Binding this RNA-binding S4 domain-containing protein from Sphingomonadales poses a mixed chemical problem. The site combines exposed leucines on a short helix with acidic and basic side chains nearby, so a binder has to cover a greasy patch while accommodating both kinds of charge. All structures and binding outcomes here are computed predictions, with no assay behind them.

The target sequence is: MSSGGSGESQRVDKFLWFSRLTKTRGEAQALAESRRLRIDGRVVSRPSALVRPGSVLAFTRFGKVRIVRVDILPTRRGSATDSQLLYSDLTQD

The starting antibody Fv is: VH: EVQLVQSGAEVKKPGESLKISCKGSGYTFTNYWIGWVRQMPGKGLEWMGMINPGDSDTRYSPSFQGQVTISADKSITTAYLQWSSLKASDTAMYYCARSRNILFIGPNVPWGQGTLVTVSS VL: DIVMTQTPLSSPVTLGQPASISCRSSQSAKGDYSDDRYSWLQQRPGQPPRLLIYKGSLRASGVPDRFSGSGAGTDFTLKISRVEAEDVGVYYCMQAGDDPITFGGGTKVEIK

Co-folded model of the target and the binder:
């Protein structure tokens, strides 16, 4: 198994924005700052909190809970279709 | 528990119309795409198309564009696959599947049990 | 359309022994981030297909760890480390990198 992704991390506000889980980076920052975001079960308060492949994000958006596992750390905000490859949706609703 | 329950087997003649169904339960119907797959007897799988019941965004594989209609009724959490005029070559098993994304990949992509459609003179 | 070619067509296997199924796509199913838009489905006799592996190597919920996927570019492999009786069925590779979604022709795994 290649370990080429070990050590890589990304700010959660960038990840949420790049992956289109939020429409804007400001929305991602607000989720973190208002303590509406968990990374691996722990509430975060800083938009600069780091995620890695395997990190589990839980947050509420538009009254609905989303639970996703980070699979790929993006370098840019891609297409709506390709953004869906960056995470696995674990939400059971 | 998430379930996709498809309508029962159909025996039809060429030229007849048909609408088969896929009823979703145990989840929020409008949050997920429903896709349709054909499997002709003894053959592999063919992607037919999909629908997002939340906004009715409907997409067809090119070989099925104009050949079938995919629709959904979100009030009864049901997706449909419909022919206006069946051909003998439409004889197949038809499956629905549910996915959060248009790629039909992820940890949870359940499938319906299938609907056998037999079209013969 | 991307053509998915599977080999072998039939794979009779002794219980407890490994099985390996190959798939090749006619062109790379590239997107913005990676080439891992390939999946593997299992269809047991008389049952609907079931997603086993997505994104090349990730197991779907409830899939035992004896199933693994790997590959790069246009060549991918599904391996079953120790075949069990419940693994009998037809296995399909699938690509979702280019519209429309397409499948391989299937590989029948059976116990000899």
């Amino acid at each position: 198994m290649s370990s080429g992704g070990s050590g890589e991390s990304q700010r959660v506000d960038k990840f949420l924005w790049f992956s289109r889980l939020t429409k804007t980076r400001g929305e991602a920052q607000a989720l973190a700052e208002s303590r509406r975001l968990r990374i691996d079960g722990r509430v975060v308060s800083r938009p600069s909190a780091l995620v890695r492949p395997g990190s589990v994000l839980a947050f509420t958006r538009f009254g609905k809970v989303r639970i996703v596992r980070v699979d790929i750390l993006p370098t840019r905000r891609g297409s709506a279709t390709d953004s869906q490859l960056l995470y696995s949706d674990l939400t059971q609703d | 528990e998430v379930q996709l329950v498809q309508s029962g087997a159909e025996v039809k003649k060429p030229g007849e119309s048909l609408k088969i169904s896929c009823k979703g339960s145990g989840y929020t119907f409008t949050n997920y795409w429903i896709g349709w797959v054909r499997q002709m007897p003894g053959k592999g799988l063919e992607w037919m198309g999909m629908i997002n019941p939340g906004d009715s965004d409907t997409r067809y594989s090119p070989s099925f564009q104009g050949q079938v209609t995919i629709s959904a009724d979100k009030s009864i959490t049901t997706a449909y696959l419909q022919w206006s005029s069946l051909k003998a070559s439409d004889t197949a098993m038809y499956y629905c599947a549910r996915s959060r994304n248009i790629l039909f990949i992820g940890p949870n992509v359940p499938w319906g049990q299938g609907t056998l459609v037999t079209v013969s003179s | 359309d991307i053509v998915m070619t599977q080999t072998p067509l039939s794979s009779p296997v002794t219980l407890g022994q490994p099985a390996s199924i190959s798939c090749r796509s006619s062109q790379s199913a590239k997107g913005d981030y990676s080439d891992d838009r390939y999946s593997w489905l299992q269809q047991r006799p008389g049952q609907p297909p079931r997603l086993l592996i997505y994104k090349g190597s990730l197991r779907a919920s409830g899939v035992p760890d004896r199933f693994s996927g790997s590959g790069a570019g246009t060549d991918f492999t599904l391996k079953i480390s120790r075949v069990e009786a419940e693994d009998v069925g037809v296995y399909y590779c699938m690509q979702a990198g280019d519209d429309p979604i397409t499948f391989g022709g299937g590989t029948k795994v059976e116990i000899k």

Numbering is sequential along each chain and follows no antibody scheme. Binder residues are marked heavy or light, and the rest belong to the target. In the starting model, CDR-H3 lies across target T81, Q84 and L85 and reaches S88 to L90. CDR-H1 meets K64 and D93, while the light chain engages D82, L85, L86, R69 and D71.

The variant with light D32S and K55W is predicted to associate less readily than the starting design. Light D32, in CDR-L1, hydrogen bonds through its backbone to target R76 and D82. Light K55, in CDR-L2, pairs with D71, rests on L85 and hydrogen bonds to the backbone of L85 and Y87. Tryptophan may be too bulky there, but the variant has no reliable docked position, and neither substitution is isolated. The starting design stays.

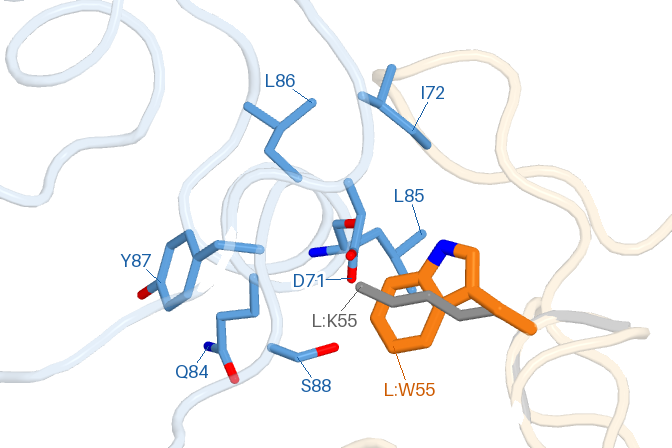
Light K55W overlaid on the earlier pose near target D71, L85 and Y87, with the old side chain gray, the new one orange and target residues blue. In every panel, a dashed line is a polar contact in that particular model; the description keeps to bonds found in a majority of the models.

Carrying light Y33R, S34A and D36G, all in CDR-L1, the binder gains predicted affinity and becomes the best design so far. Light Y33 lay against target P74, D82 and L86 and bonded to the backbone of R76 and G78, whereas the arginine rests only on I72. Light A34 gives up a faint touch on I72, and light G36 now grazes L85. These contacts do not explain the gain. Removing an aspartate near an acidic surface, or loosening the loop with glycine, might contribute.

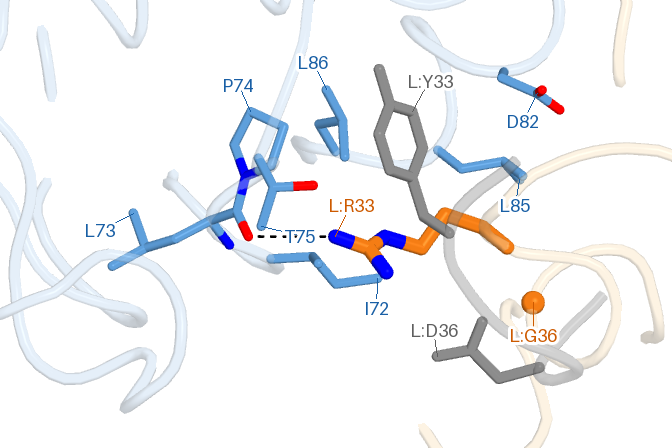
Light Y33R and D36G beside target I72, P74, D82, L85 and L86.

With heavy I105V plus light D32T and Y54P, the modelled grip is far worse, and no convincing complex emerges. In the best design so far, heavy I105 only brushes target L85, but light D32 forms a salt bridge with R76, and the framework residue light Y54 hydrogen bonds to R69 and S88. Threonine lacks the charge and proline the hydroxyl, and proline could also distort the approach to CDR-L2.

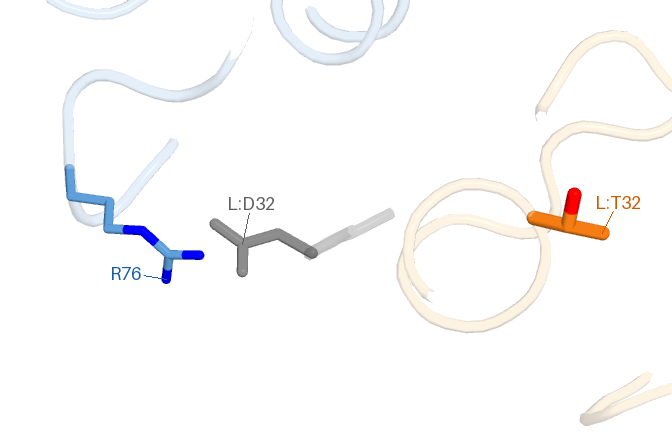
Light D32T near target R76, with the variant laid onto the earlier pose.

The binder with light G31R is predicted to underperform the best design so far by a wide margin. This CDR-L1 glycine makes only glancing contact with target D82, yet replacing it leaves no dependable binding mode. An arginine near an aspartate looks attractive on paper. The likelier reading is that the loop needs the small size or backbone freedom of glycine.

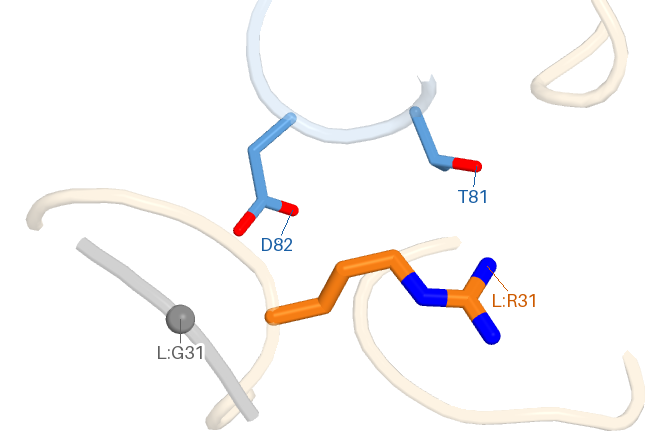
Light G31R next to target T81 and D82.

Heavy N31S with light G31H and L58V gives a variant expected to bind far less avidly. Heavy N31, in CDR-H1, hydrogen bonds to target K64 and D93, and light L58, in CDR-L2, leans on D71. Shorter side chains may fail to reach these partners, though the new placement is too uncertain to tell. Losing light G31 could also account for the drop.

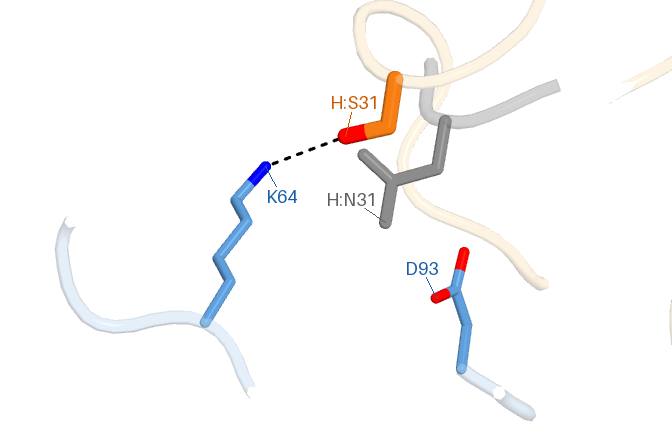
Heavy N31S with target K64 and D93.

The heavy R100L variant associates far less readily in the prediction. This CDR-H3 arginine lies against target R66 and D89 and forms a salt bridge with the latter. Leucine would remove the repulsion from R66, but it also removes the ion pair, and the binder no longer docks convincingly. Pairing with the acid appears to be worth more than the neighbouring positive charge costs.

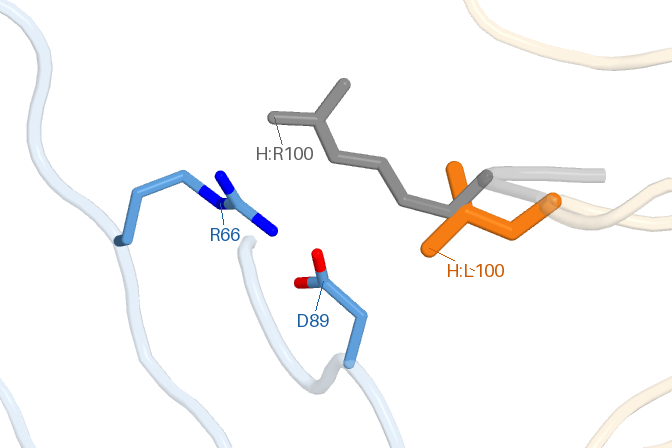
Heavy R100L with target R66 and D89.

Combining heavy Y27N and P107Y with light Y54S lowers the computed affinity. Heavy Y27 only skims target D93, while heavy P107 in CDR-H3 sits on S88 and L90, and light Y54 bonds to R69 and S88. Two substitutions therefore converge on S88, one adding bulk and the other shortening the reach of a hydroxyl. With no trustworthy structure for the variant, that explanation remains tentative.

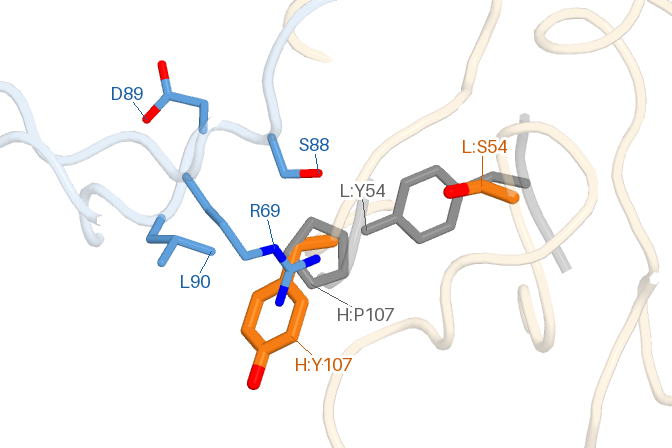
Heavy P107Y and light Y54S around target R69, S88, D89 and L90.

With heavy Y32G plus light G31R and K55I, the binder is predicted to hold the target far worse, and its placement is unresolved. Heavy Y32, in CDR-H1, covers target D93 and hydrogen bonds to it and to the T91 backbone. Glycine removes that side chain, and isoleucine cannot make the polar contacts of light K55. Since light G31R is very damaging alone, little can be concluded about the other two.

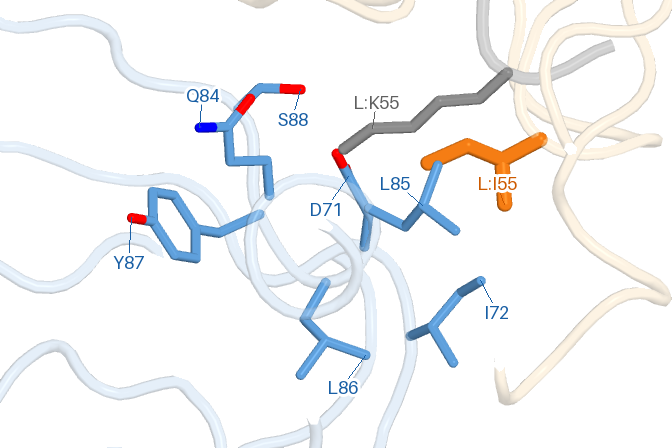
Light K55I near target D71, L85 and Y87.

The variant with light R33Y and G56N is modelled to outbind the best design so far, and both substitutions carry forward. The arginine touched only target I72, while the restored tyrosine spreads over I72, D82, L85 and L86. Light position 56, in CDR-L2, has no lasting contact before or after. CDR-H1 meanwhile loses the packing of heavy T28 on D93 and its bonds to K64 and T91. An aromatic ring covering the hydrophobic patch is a plausible source of the gain, although an indirect effect of light N56 cannot be excluded.

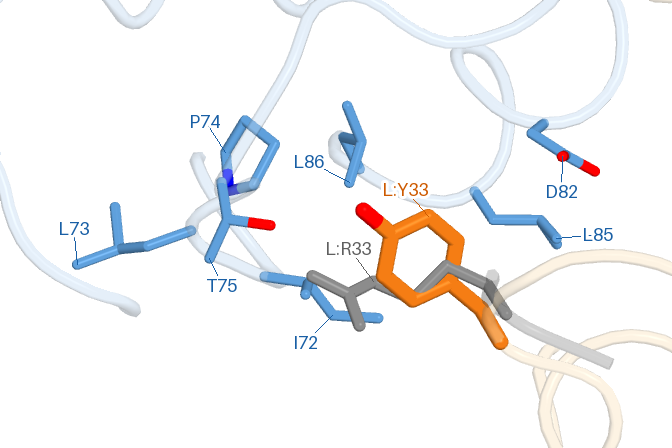
Light R33Y among target I72, D82, L85 and L86.

A binder with heavy N31G and N101T plus light G36S is expected to bind about as avidly as the best design so far, which stays in place. Heavy G31 loses the hydrogen bond to target D93, heavy T101 rests on Q84 as the asparagine did, and light S36 grazes I72 and L85. Heavy Y27 gains packing on D93 while heavy R100 loses its salt bridge there. These positions seem fairly tolerant, unless opposing effects cancel.

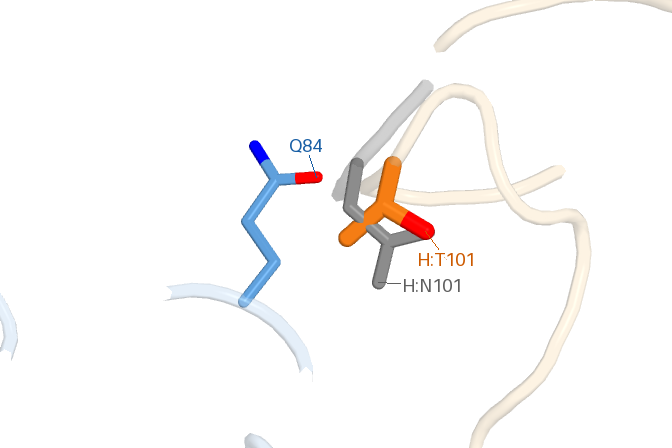
Heavy N101T beside target Q84.

The heavy Y32K, light Y54T variant is predicted to associate much less readily. The lysine hardly reaches target D93, where the tyrosine both packed and hydrogen bonded, so the opposite charge yields no salt bridge. The threonine loses the bonds to R69 and S88. Heavy P107 also leaves L90, though light Y33 picks up P74. Both replaced tyrosines probably serve to hold a hydroxyl at the end of a long, rigid side chain.

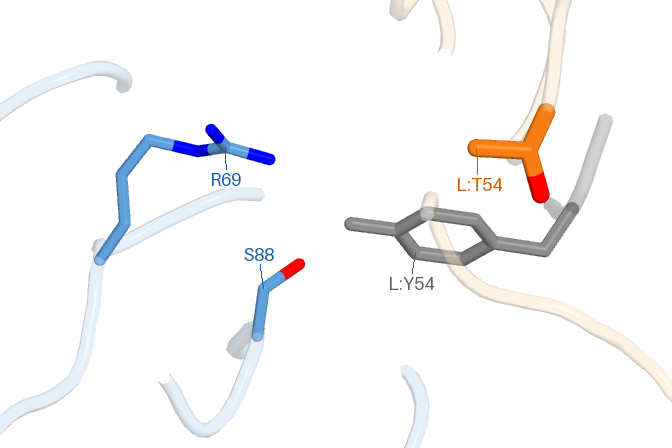
Light Y54T with target R69 and S88.

Light G31N together with Y33L brings a large loss of modelled affinity. The asparagine only brushes target D82, as the glycine did. The leucine keeps D82 and L86 but trades I72 and L85 for P74, R76 and G78. Elsewhere, heavy L103 leaves T81, heavy P107 leaves L90 and light D32 loses its backbone bond to D82, while heavy I102 gains one to Q84. This suggests a shift across the interface, which either substitution could cause.

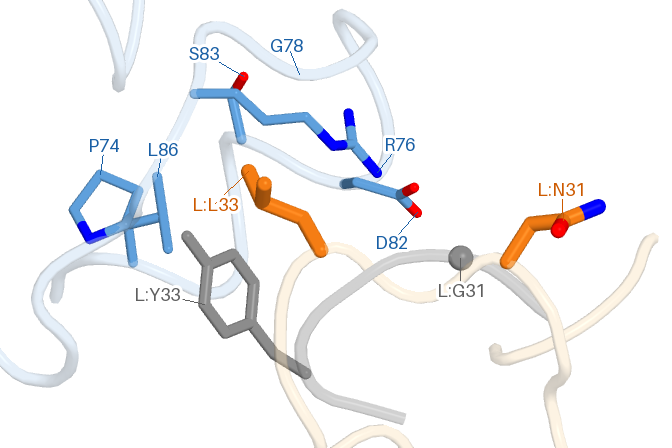
Light Y33L and G31N near target P74, R76, D82 and L86, with the old binder laid onto the new pose.

With heavy R100H and light K55R, the computed grip is far weaker and no clear binding mode remains. In the best design so far, heavy R100 forms salt bridges with target D89 and D93, which a shorter, mostly neutral histidine is unlikely to sustain. Light R55 keeps its charge, but its broad guanidinium group may fit poorly against the backbone of L85 and Y87.

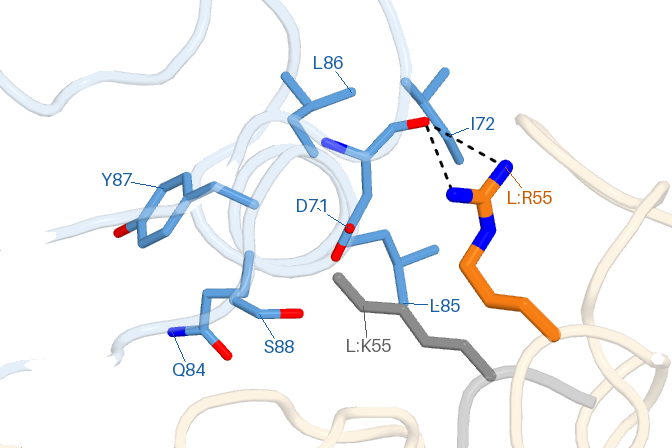
Light K55R near target D71, L85 and Y87.

The binder with heavy Y32F and N101L plus light Y33F is predicted to fall far short of the best design so far, and cannot be placed with confidence. Heavy F32 lacks the hydroxyl for bonding to target D93, and heavy L101 puts a nonpolar group by Q84. Light F33 keeps a ring that could cover I72, L85 and L86, so the earlier contacts offer no clear reason for it to hurt. The individual costs are unknown.

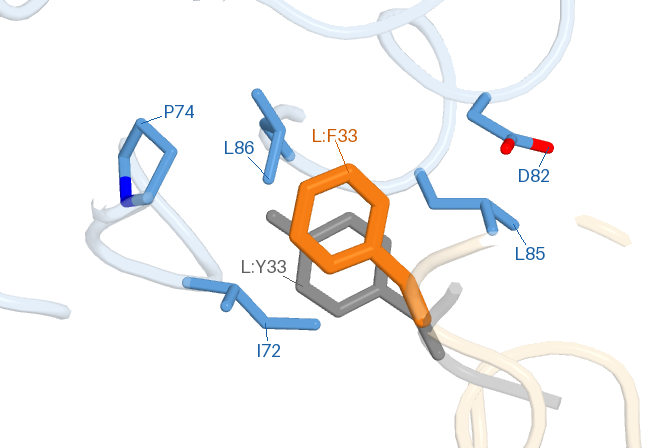
Light Y33F among target I72, P74, D82, L85 and L86.

The variant with heavy Y32R, L103V and I105L is expected to bind much less avidly. Like lysine before it, the arginine scarcely meets target D93. Heavy V103 loses the leucine's packing on T81 and L85, presumably because it is shorter, while heavy L105 stays at the edge of L85. Heavy R100 also loses its salt bridge to D93, and a new bond from light K55 to the Q84 backbone apparently does not compensate.

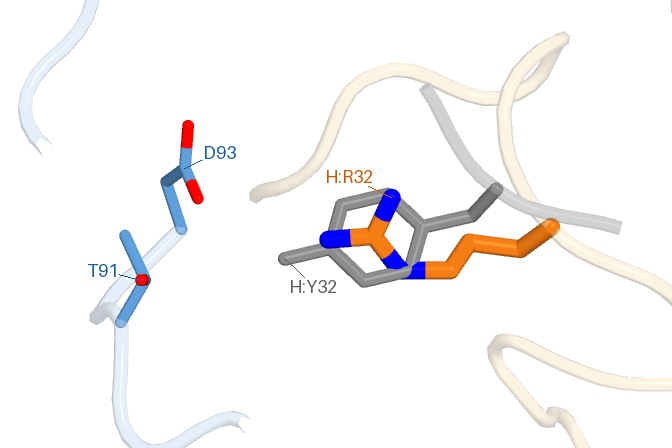
Heavy Y32R beside target T91 and D93.

With light Y54R and K55L, the binder is predicted to associate far less readily and finds no reliable position. An arginine replaces the tyrosine that bonded to target R69 and S88, which may set two positive charges against each other. Leucine could still touch L85, but its side chain can neither pair with D71 nor hydrogen bond to the target backbone.

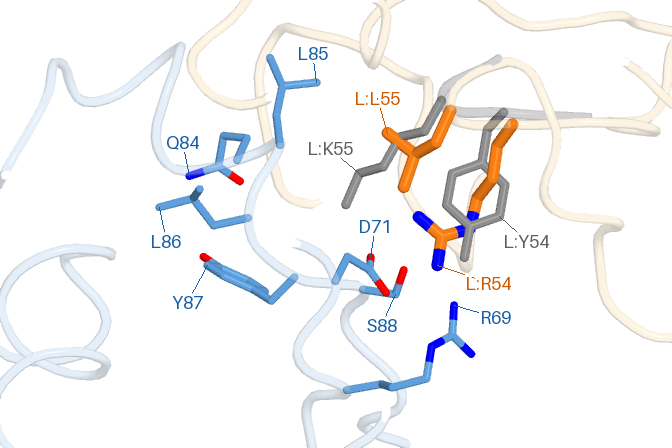
Light K55L and Y54R overlaid on the earlier pose near target R69, D71, L85 and S88.

The light K55N variant gains predicted affinity and becomes the best design so far. Asparagine keeps the hydrogen bond to the target L85 backbone, while giving up the D71 salt bridge, the Y87 bond and the packing on L85. The contacts alone do not explain the improvement, but a compact neutral amide may be cheaper to bury than a flexible charged lysine. Tryptophan, isoleucine, arginine and leucine are all either bulky or unable to donate that bond, which fits this reading, though each came with other substitutions.

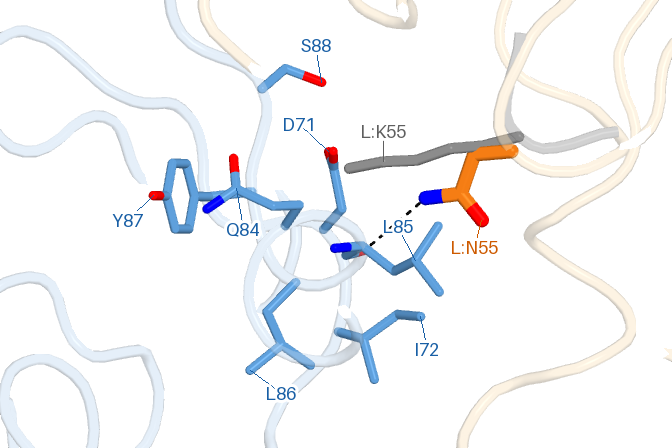
Light K55N near target D71, L85 and Y87.

That variant is the best overall, differing from the start by light S34A, D36G, K55N and G56N. It is predicted to bind far better than the starting design, with moderate confidence in the modelled interface.

Its sequence is: VH: EVQLVQSGAEVKKPGESLKISCKGSGYTFTNYWIGWVRQMPGKGLEWMGMINPGDSDTRYSPSFQGQVTISADKSITTAYLQWSSLKASDTAMYYCARSRNILFIGPNVPWGQGTLVTVSS VL: DIVMTQTPLSSPVTLGQPASISCRSSQSAKGDYADGRYSWLQQRPGQPPRLLIYNNSLRASGVPDRFSGSGAGTDFTLKISRVEAEDVGVYYCMQAGDDPITFGGGTKVEIK

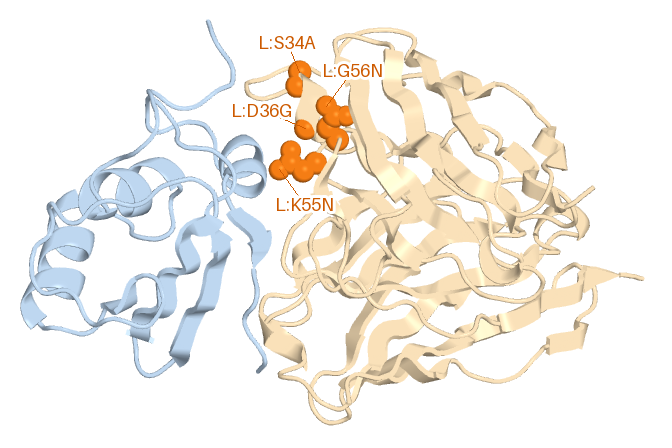
The whole final complex, with the target pale blue, the binder pale orange and the side chains that differ from the start as orange spheres.

For this target, the predictions favor hydrophobic cover over the helix, surrounded by well-placed polar groups. The cover comes from a tyrosine at light 33 over I72, L85 and L86, and a leucine at heavy 103 on Q84 and L85, with heavy P107 continuing along S88 to L90. Around it, heavy R100 offers a long cation to D89 and D93, light D32 pairs with R76, and light R37, which is never varied, pairs with D82. Tyrosines are favored at heavy 32 for D93 and at light 54 for R69 and S88, while light 55 does best with a small neutral donor to the L85 backbone.

The clearest things to avoid, each tested alone, are arginine in place of light G31 and leucine in place of heavy R100. Combined variants also argue against other side chains at light 31, bulky or greasy ones at light 55, shortening heavy L103, and replacing heavy Y32 or light Y54. Adding a positive charge simply because a target aspartate is close finds little support in these predictions.